# Designing a nanobody against a Rhodococcus MerR family regulator

A surface that interleaves hydrophobic and charged side chains is awkward to bind, because covering the former risks stripping water from the latter. The site considered here, on a MerR family transcriptional regulator from Rhodococcus, poses this problem across helices and neighbouring strands. The binder is a nanobody (VHH). All structures and binding effects below are computed, and however plausible, none has been measured.

Target sequence: MRVHHRVHPSAVCRIGQALRFYEQHGLINPARTSGGTRRYSDDDLLRLRRIAELIADGVNLTGIARVLDLEHLNMELASDNARLVEANSRLESDNARLRTD

Starting nanobody: QVQLQESGGGLVQAGGSLRLSCAASGSTSGIALTDWDRQAPGKQRELVATILKSGQELYADSVKGRFTISRDNAKNTVYLQMNSLKPEDTAVYYCNAFVRDSRGDFDDYWGQGTQVTVSS

Predicted starting complex, target first:
């Protein structure tokens, strides 16, 4: 197979056949309108685009779920680390003031 | 159904600029986001920039500060302004539209690509 894009080289790539699978397995969780229609946020759309990229790279659906979970955890850990660095900086400043009595 | 036509590629010297255009036609109201991707010979495809229907813009780290994605809704056209071009930017640039159909499913449409060559 000659792969020259993240999707099939000459055809429309449809991920709709897997959309219900993704929702059922918690990979996406779109909101609903009052009429029951799915509404996708920007984050949902970016997640769906990321799923399409992983499919093009040859990752199966189970692997996609694991990659998405790991990427989410990595972002949460990076955010937590940033908050802890800031908190430590404040405590260091507070301790310096207390040491001067 | 959505058709995409890229244009604006060509040969340019390092440090130069180009503006790529991606004109969309057909059932364009369902376009949720538009990407620019690129592929250099012998390399894997890489995402360059994204613009969402909301107007949110995203960029690959390698092009931040040099490339700008924008959209003209009246012309159904997405642009990629490429400034401070480098030889490593040489690639075929592809436009992609991620489109929601009437059933609520998503389809992915690609243009044919436009060659950008940056000489040193």
């Amino acid at each position: 197979m000659r792969v020259h894009h993240r999707v099939h080289p000459s055809a429309v790539c449809r991920i709709g056949q897997a959309l219900r699978f993704y929702e059922q397995h918690g990979l996406i969780n779109p909101a609903r309108t009052s009429g029951g229609t799915r509404r996708y946020s920007d984050d949902d759309l970016l997640r769906l685009r990321r799923i399409a990229e992983l499919i093009a790279d040859g990752v199966n659906l189970t692997g996609i779920a694991r990659v998405l979970d790991l990427e989410h955890l990595n972002m949460e850990l990076a955010s937590d680390n940033a908050r802890l660095v800031e908190a430590n900086s404040r405590l260091e400043s507070d301790n310096a003031r207390l040491r001067t009595d | 159904q959505v058709q995409l036509q890229e244009s604006g590629g060509g040969l340019v010297q390092a440090g130069g600029s180009l503006r790529l255009s991606c004109a969309a036609s057909g059932s364009t109201s369902g376009i949720a986001l538009t990407d620019w991707d690129r592929q250099a010979p012998g390399k894997q495809r890489e995402l360059v920039a994204t613009i969402l229907k909301s107007g949110q813009e995203l960029y690959a780290d390698s092009v931040k500060g040099r490339f700008t994605i924008s959209r003209d809704n009246a012309k159904n056209t997405v642009y990629l302004q490429m400034n401070s071009l480098k030889p490593e930017d040489t690639a075929v640039y592809y436009c992609n539209a991620f489109v929601r159909d009437s059933r609520g499913d998503f389809d992915d449409y690609w243009g044919q690509g436009t060659q950008v060559t940056v000489s040193s």

Residues are numbered sequentially along each chain, not by an antibody scheme. Each trial mutates the parent, meaning the best nanobody so far, and is judged against it.

## CDR2 and the helical face

If the binder is given S54K, it will likely bind the target worse. In the parent, Ser54 of CDR2 hydrogen-bonds to the target's Asp42. Lysine might seem a natural partner for a carboxylate, but the variant cannot be placed reliably on the target, and its long side chain may not suit so close an approach. Serine stays.

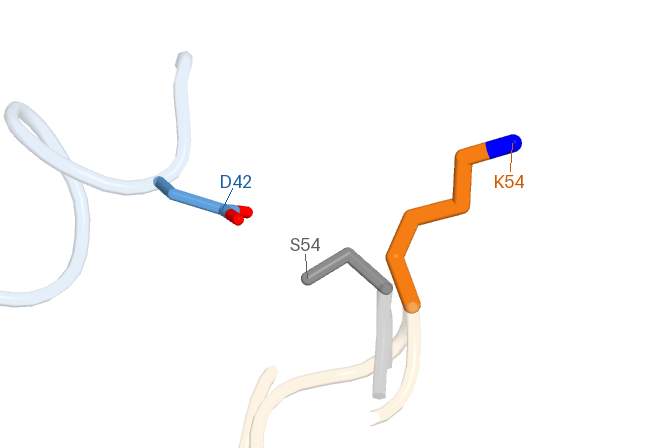
S54K laid onto the parent's pose beside target Asp42, with the old side chain gray, the new one orange and target residues blue. Dashes in these pictures mark polar contacts in a single prediction; only those that persist from model to model count as bonds in the text.

The S54T variant's predicted grip is looser than before. Threonine retains a hydroxyl that could serve the target's Asp42, yet no dependable pose emerges. Its extra methyl group may crowd the site or strain the loop, and the mutation is dropped.

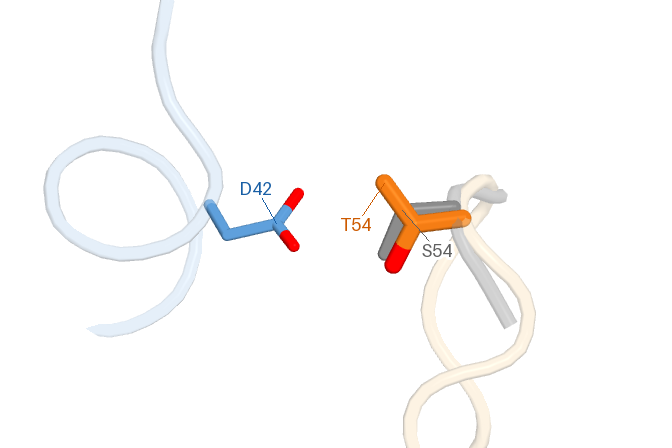
S54T laid onto the parent's pose, with target Asp42.

The variant carrying S54G and L58M looks, in the model, like neither a better nor a worse binder than the parent. It does, however, sit differently. The binder's Gly54 only grazes the target's Gly58, while Met58 lies against target Phe21 and Tyr22 instead of Leu46. The tie therefore does not show that the serine is dispensable in the original pose, and neither mutation is kept.

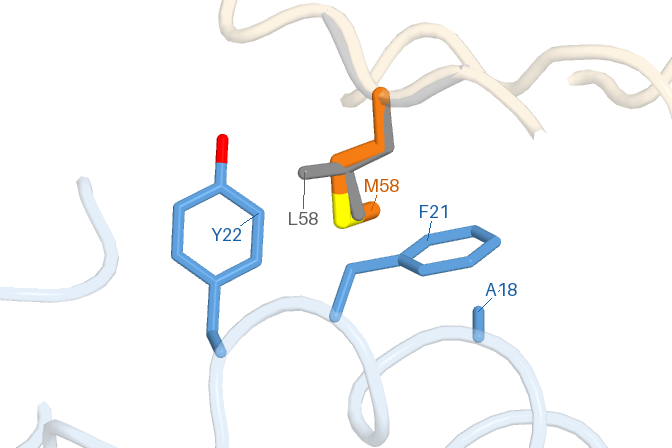
L58M with the old binder laid onto the new pose, near target Ala18, Phe21 and Tyr22.

## CDR1 and the flanks of CDR3

As a result of L33I and D107Y together, predicted affinity increases. The pose shifts, and Ile33 in CDR1 adds the target's Leu46 to the Leu45 and Arg49 that leucine already touched. In CDR3, Tyr107 meets the target's Val12 as aspartate did, but offers it a ring in place of a charge. Either change could improve hydrophobic burial, and the credit cannot be divided. This variant becomes the parent.

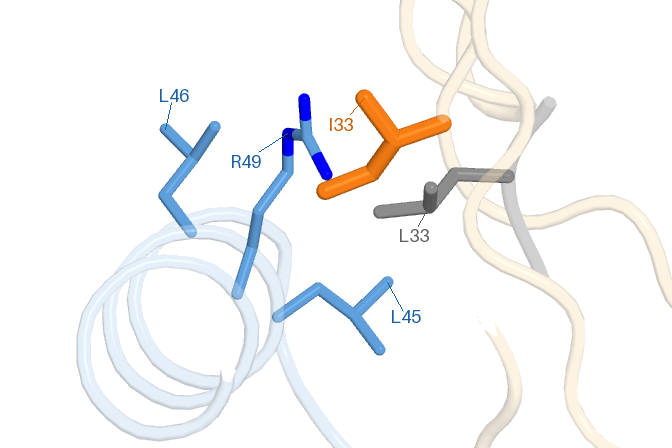
L33I against target Leu45, Leu46 and Arg49.

Given N96E, the binder will likely bind far worse. Its Asn96, at the base of CDR3, has no steady contact with the target, so lost contacts do not explain why the variant lacks a credible pose. A charge here may disturb the foot of the loop. Asparagine is retained.

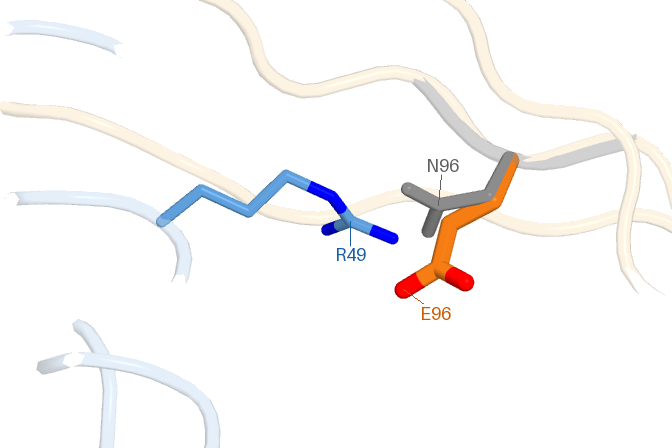
N96E laid onto the parent's pose, with target Arg49.

The Y107F variant's computed grip is no tighter or looser than before. Although the pose shifts, the binder's phenylalanine still rests on the target's Val12, suggesting that the tyrosine hydroxyl contributes little. The parent keeps Tyr107.

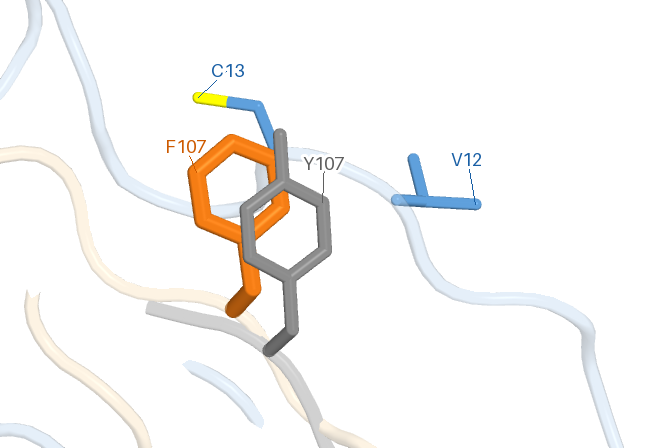
Y107F beside target Val12 and Cys13.

The N96P variant is predicted to be a far worse binder than the parent. Again no trustworthy pose is found, though no steady contact has been removed. Proline lacks an amide hydrogen and restricts the backbone, and together with the glutamate result this suggests that the binder's Asn96 supports the shape of CDR3. The mutation is discarded.

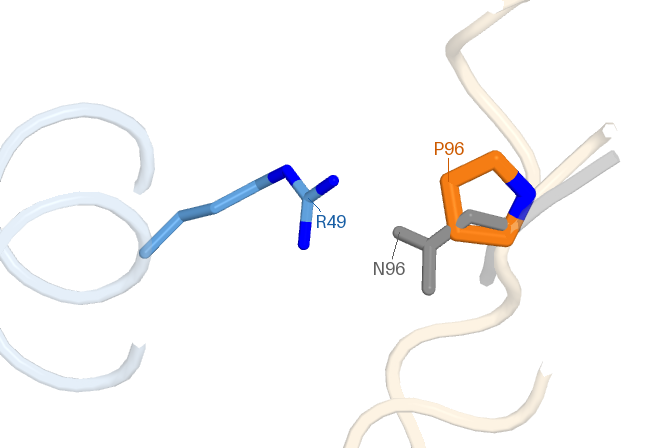
N96P laid onto the parent's pose, with target Arg49.

With D35V, predicted affinity falls steeply. Asp35 in CDR1 forms a salt bridge with the target's Arg49, which valine cannot do, and the variant has no well-defined pose. Covering the arginine without a countercharge is probably costly, and the aspartate stays.

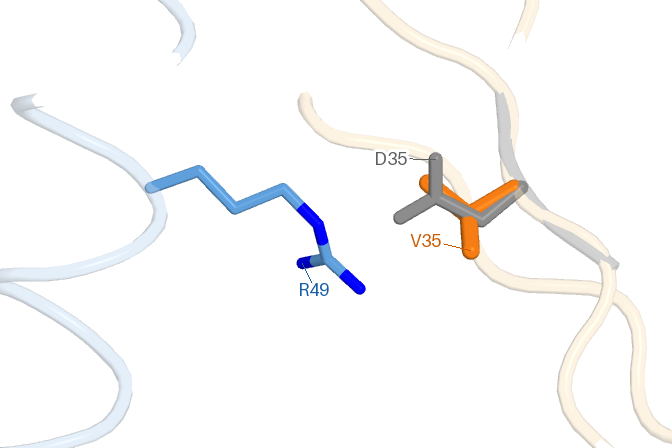
D35V laid onto the parent's pose, with target Arg49.

If the binder is given D108Y, it will likely bind the target better. Asp108 in CDR3 only brushes the target's Val12. Tyr108 lies against target Arg49, Ala52 and Glu53 and hydrogen-bonds to the glutamate, while its backbone bonds to that of Val12. A ring tipped with a hydroxyl seems well matched to this partly polar stretch of helix, and removing a negative charge near Glu53 may also help. The variant is the new parent.

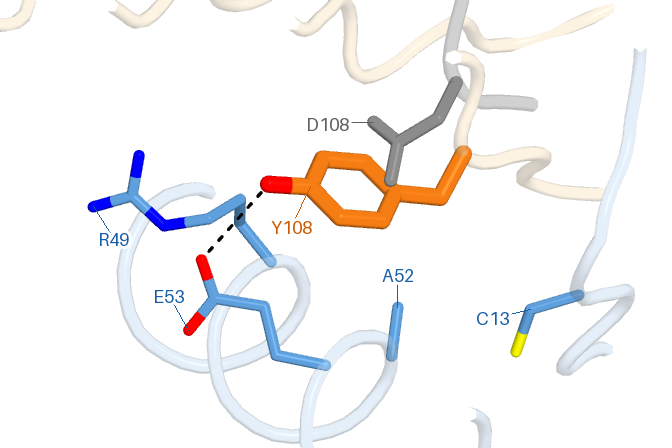
D108Y among target Cys13, Arg49, Ala52 and Glu53.

## The leucine patch and its margins

The L58H variant's modelled grip is about as tight as before. Histidine in CDR2 touches the target's Leu46 just as leucine does, although the binder's Tyr108 loses contact with target Ala52. The position appears to tolerate some polarity, but Leu58 remains.

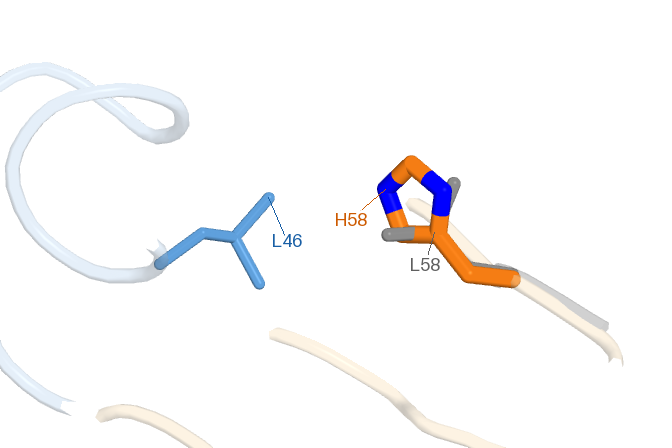
L58H beside target Leu46.

The variant combining S54T and F106V looks, by prediction, like a far worse binder than the parent. Phe106 in CDR3 normally nestles among the target's Ile15, Leu19, Tyr40, Leu45 and Leu48, with a backbone hydrogen bond to Ile15. Valine is probably too small to span this patch, and no reliable pose remains. Since S54T was already unfavorable alone, the loss cannot be assigned wholly to F106V. Both are rejected.

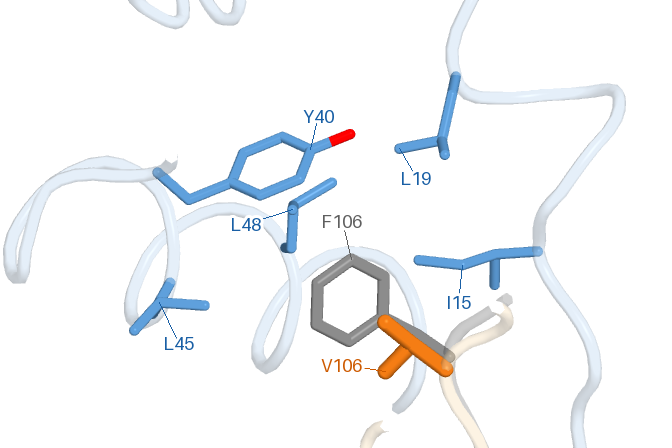
F106V laid onto the parent's pose, with target Ile15, Leu19, Tyr40, Leu45 and Leu48.

Under F98I, predicted affinity holds. Phe98 in CDR3 contacts the target's Ile15, Leu48, Arg49 and Ala52, of which isoleucine keeps only Leu48 and Arg49. Elsewhere, the binder's Tyr108 reaches target Ala56, and its framework Trp110 gains a backbone hydrogen bond to Ala11 and contact with Cys13. These gains may offset the losses, and the parent is unchanged.

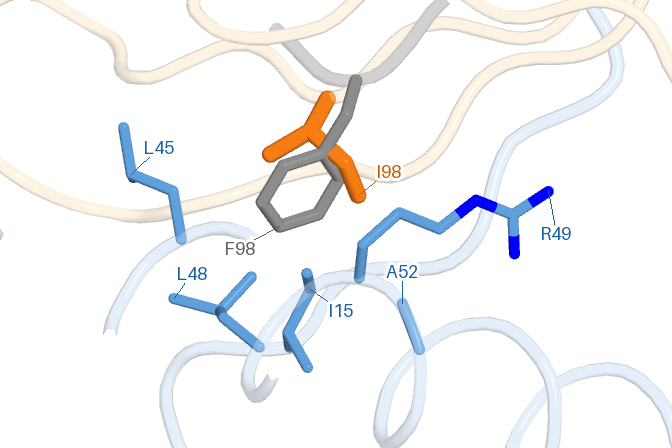
F98I among target Ile15, Leu45, Leu48, Arg49 and Ala52.

Given F98H, the binder will likely bind far worse. Histidine preserves a flat ring but brings polar nitrogens to a spot bordered by the target's Ile15 and Leu48, and no convincing pose results. Hydrophobicity seems to matter more here than aromaticity. The mutation is not kept.

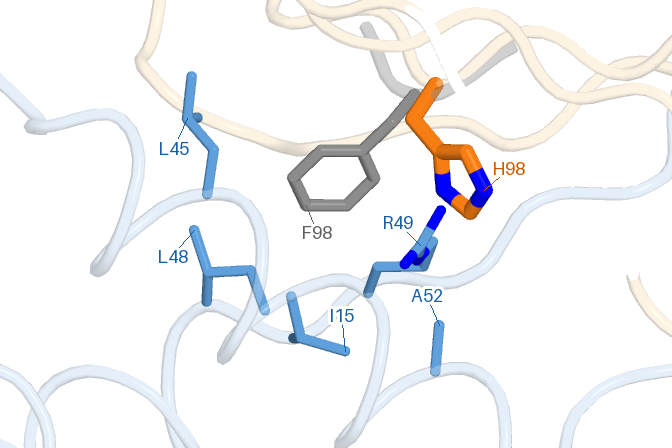
F98H with target Ile15, Leu45, Leu48, Arg49 and Ala52.

With R100Y and G104V, both in CDR3, the predicted grip is looser than before. The binder's Arg100 hydrogen-bonds to the backbone of target Arg38 and leans on Tyr40, whereas Tyr100 loses the bond and scarcely reaches Tyr40. Val104 gives up glycine's faint contact with target Leu19, and the binder's Tyr108 leaves target Ala52. The lost hydrogen bond is a plausible cause, but the mutations are not separated, and both are dropped.

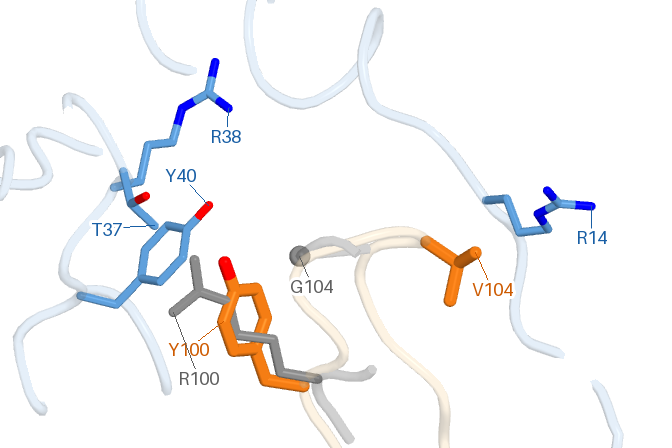
R100Y and G104V near target Arg14, Thr37, Arg38 and Tyr40.

The R100W variant looks in the model like a far worse binder than the parent. Tryptophan forfeits the bond to the target's Arg38 and settles against Leu19, Tyr40, Leu45 and Leu48. The binder's Phe106 loses target Tyr40 and Leu45, and its Tyr108 loses Arg49. The indole apparently competes for a patch that Phe106 already fills, so Arg100 stays.

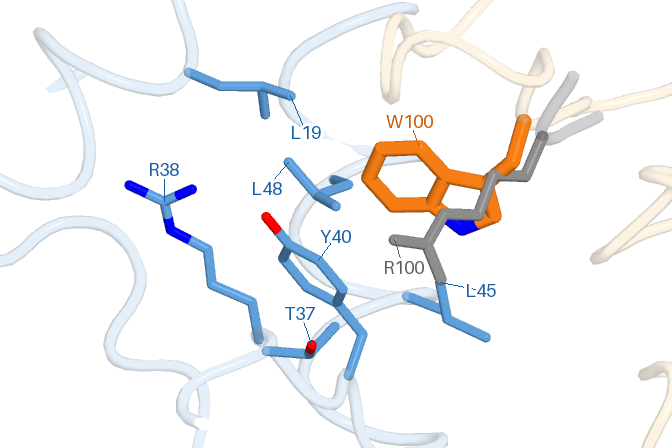
R100W among target Leu19, Thr37, Arg38, Tyr40, Leu45 and Leu48.

As a result of F98L, computed affinity increases. Leucine trades the phenylalanine's contacts for the target's Leu45, and the binder's Trp110 gains the backbone bond to target Ala11 and contact with Cys13. Meanwhile binder Ile33 no longer rests on target Arg49, nor Tyr108 on Glu53. A smaller hydrophobic residue may let the nanobody settle against the strand, but isoleucine brought the same Trp110 contacts without benefit, so the contacts do not fully explain the gain. This variant becomes the parent.

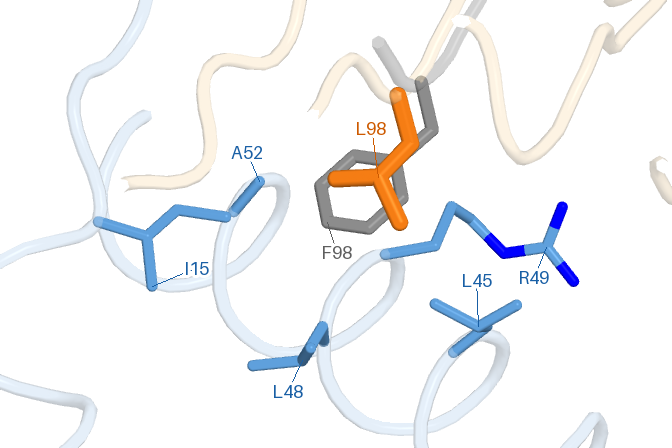
F98L among target Ile15, Leu45, Leu48, Arg49 and Ala52.

If the binder is given F106G, it will likely bind far worse. Glycine removes the ring that covers the target's Ile15, Tyr40, Leu45 and Leu48, and may also loosen the backbone that bonds to Ile15. The variant cannot be positioned with any certainty. This single mutation supports an anchoring role for Phe106, which is retained.

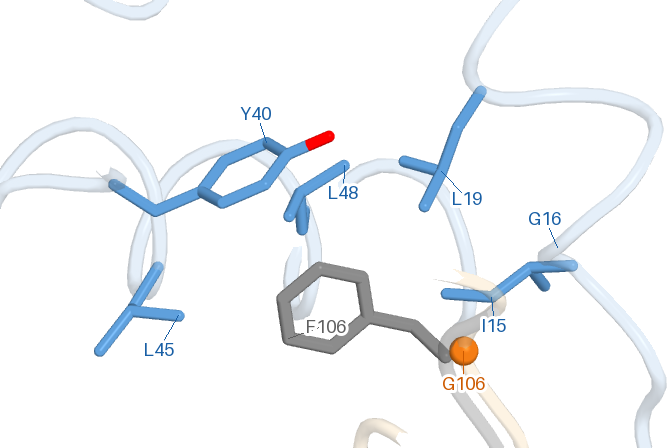
F106G laid onto the parent's pose, with target Ile15, Gly16, Leu19, Tyr40, Leu45 and Leu48.

## CDR2 and the target's strand

With L52Y and Y107A, the modelled grip is looser than before. In CDR2, Tyr52 keeps the target's Asp42 but exchanges Leu46 for Leu45, while in CDR3, Ala107 keeps target Arg14 but loses Val12. The binder's Asp105 gains contact with target Gly16 and loses its salt bridge to Arg14. Binder Ile33 also leaves target Leu46, and Thr50 loses its hydrogen bond to Arg49. Either mutation could be responsible, and neither is carried forward.

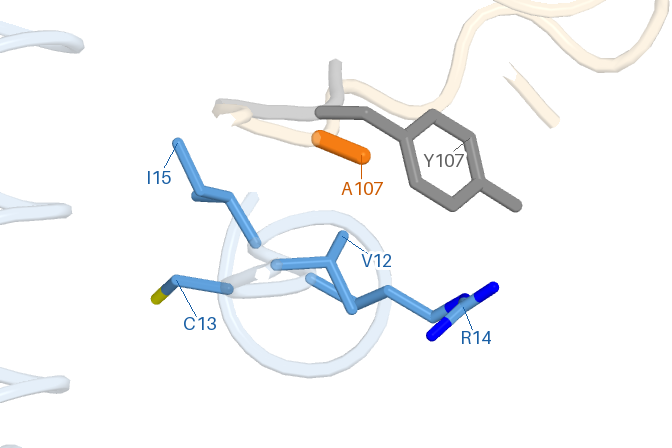
Y107A beside target Val12, Cys13, Arg14 and Ile15.

The T50I variant is predicted to be neither a better nor a worse binder than the parent. In CDR2, the threonine's hydrogen bond to the target's Arg49 gives way to nonpolar contact with Leu46 and Arg49. The binder also gains contacts from Ile33 to target Arg49 and from Leu98 to Leu48, plus a salt bridge from Asp37 to Arg6. These may compensate for the lost bond, and Thr50 stays.

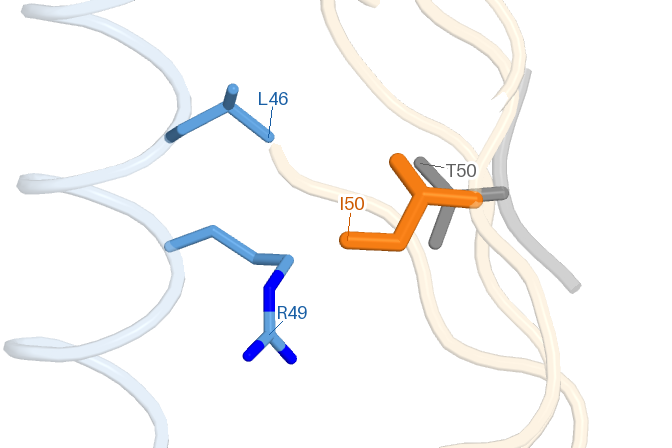
T50I against target Leu46 and Arg49.

## The interface as a whole

The best design carries L33I, F98L, D107Y and D108Y. It is predicted to bind far better than the starting nanobody, with moderate confidence in the modelled interface.

Final nanobody: QVQLQESGGGLVQAGGSLRLSCAASGSTSGIAITDWDRQAPGKQRELVATILKSGQELYADSVKGRFTISRDNAKNTVYLQMNSLKPEDTAVYYCNALVRDSRGDFYYYWGQGTQVTVSS

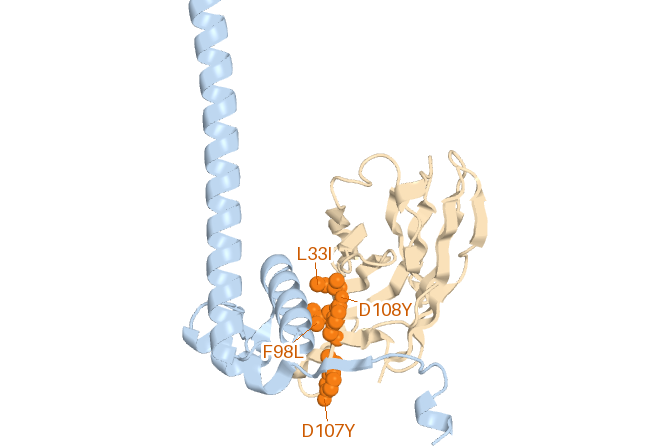
The final complex, with the target pale blue, the binder pale orange and side chains that differ from the start as orange spheres.

The predictions favor a large hydrophobic ring at binder position 106 to cover the target's Ile15, Tyr40, Leu45 and Leu48, with leucine at 98 and an aliphatic residue at 33 alongside. They favor uncharged rings further along CDR3: tyrosine or phenylalanine at 107 against target Val12, and tyrosine at 108 against Arg49 and Ala52. In the final model, the backbones of binder residues 106, 108 and 110 also hydrogen-bond to target Ile15, Cys13 and Ala11, respectively.

The target's polar groups appear to need specific partners, namely the binder's Asp35 for Arg49, Ser54 for Asp42 and Arg100 for the Arg38 backbone. Binder positions 50 and 58 look more permissive. The predictions argue against enlarging residue 54, removing the charge at 35, replacing Asn96 with glutamate or proline, placing a polar ring at 98, shrinking residue 106, or crowding its patch with a bulky aromatic at 100.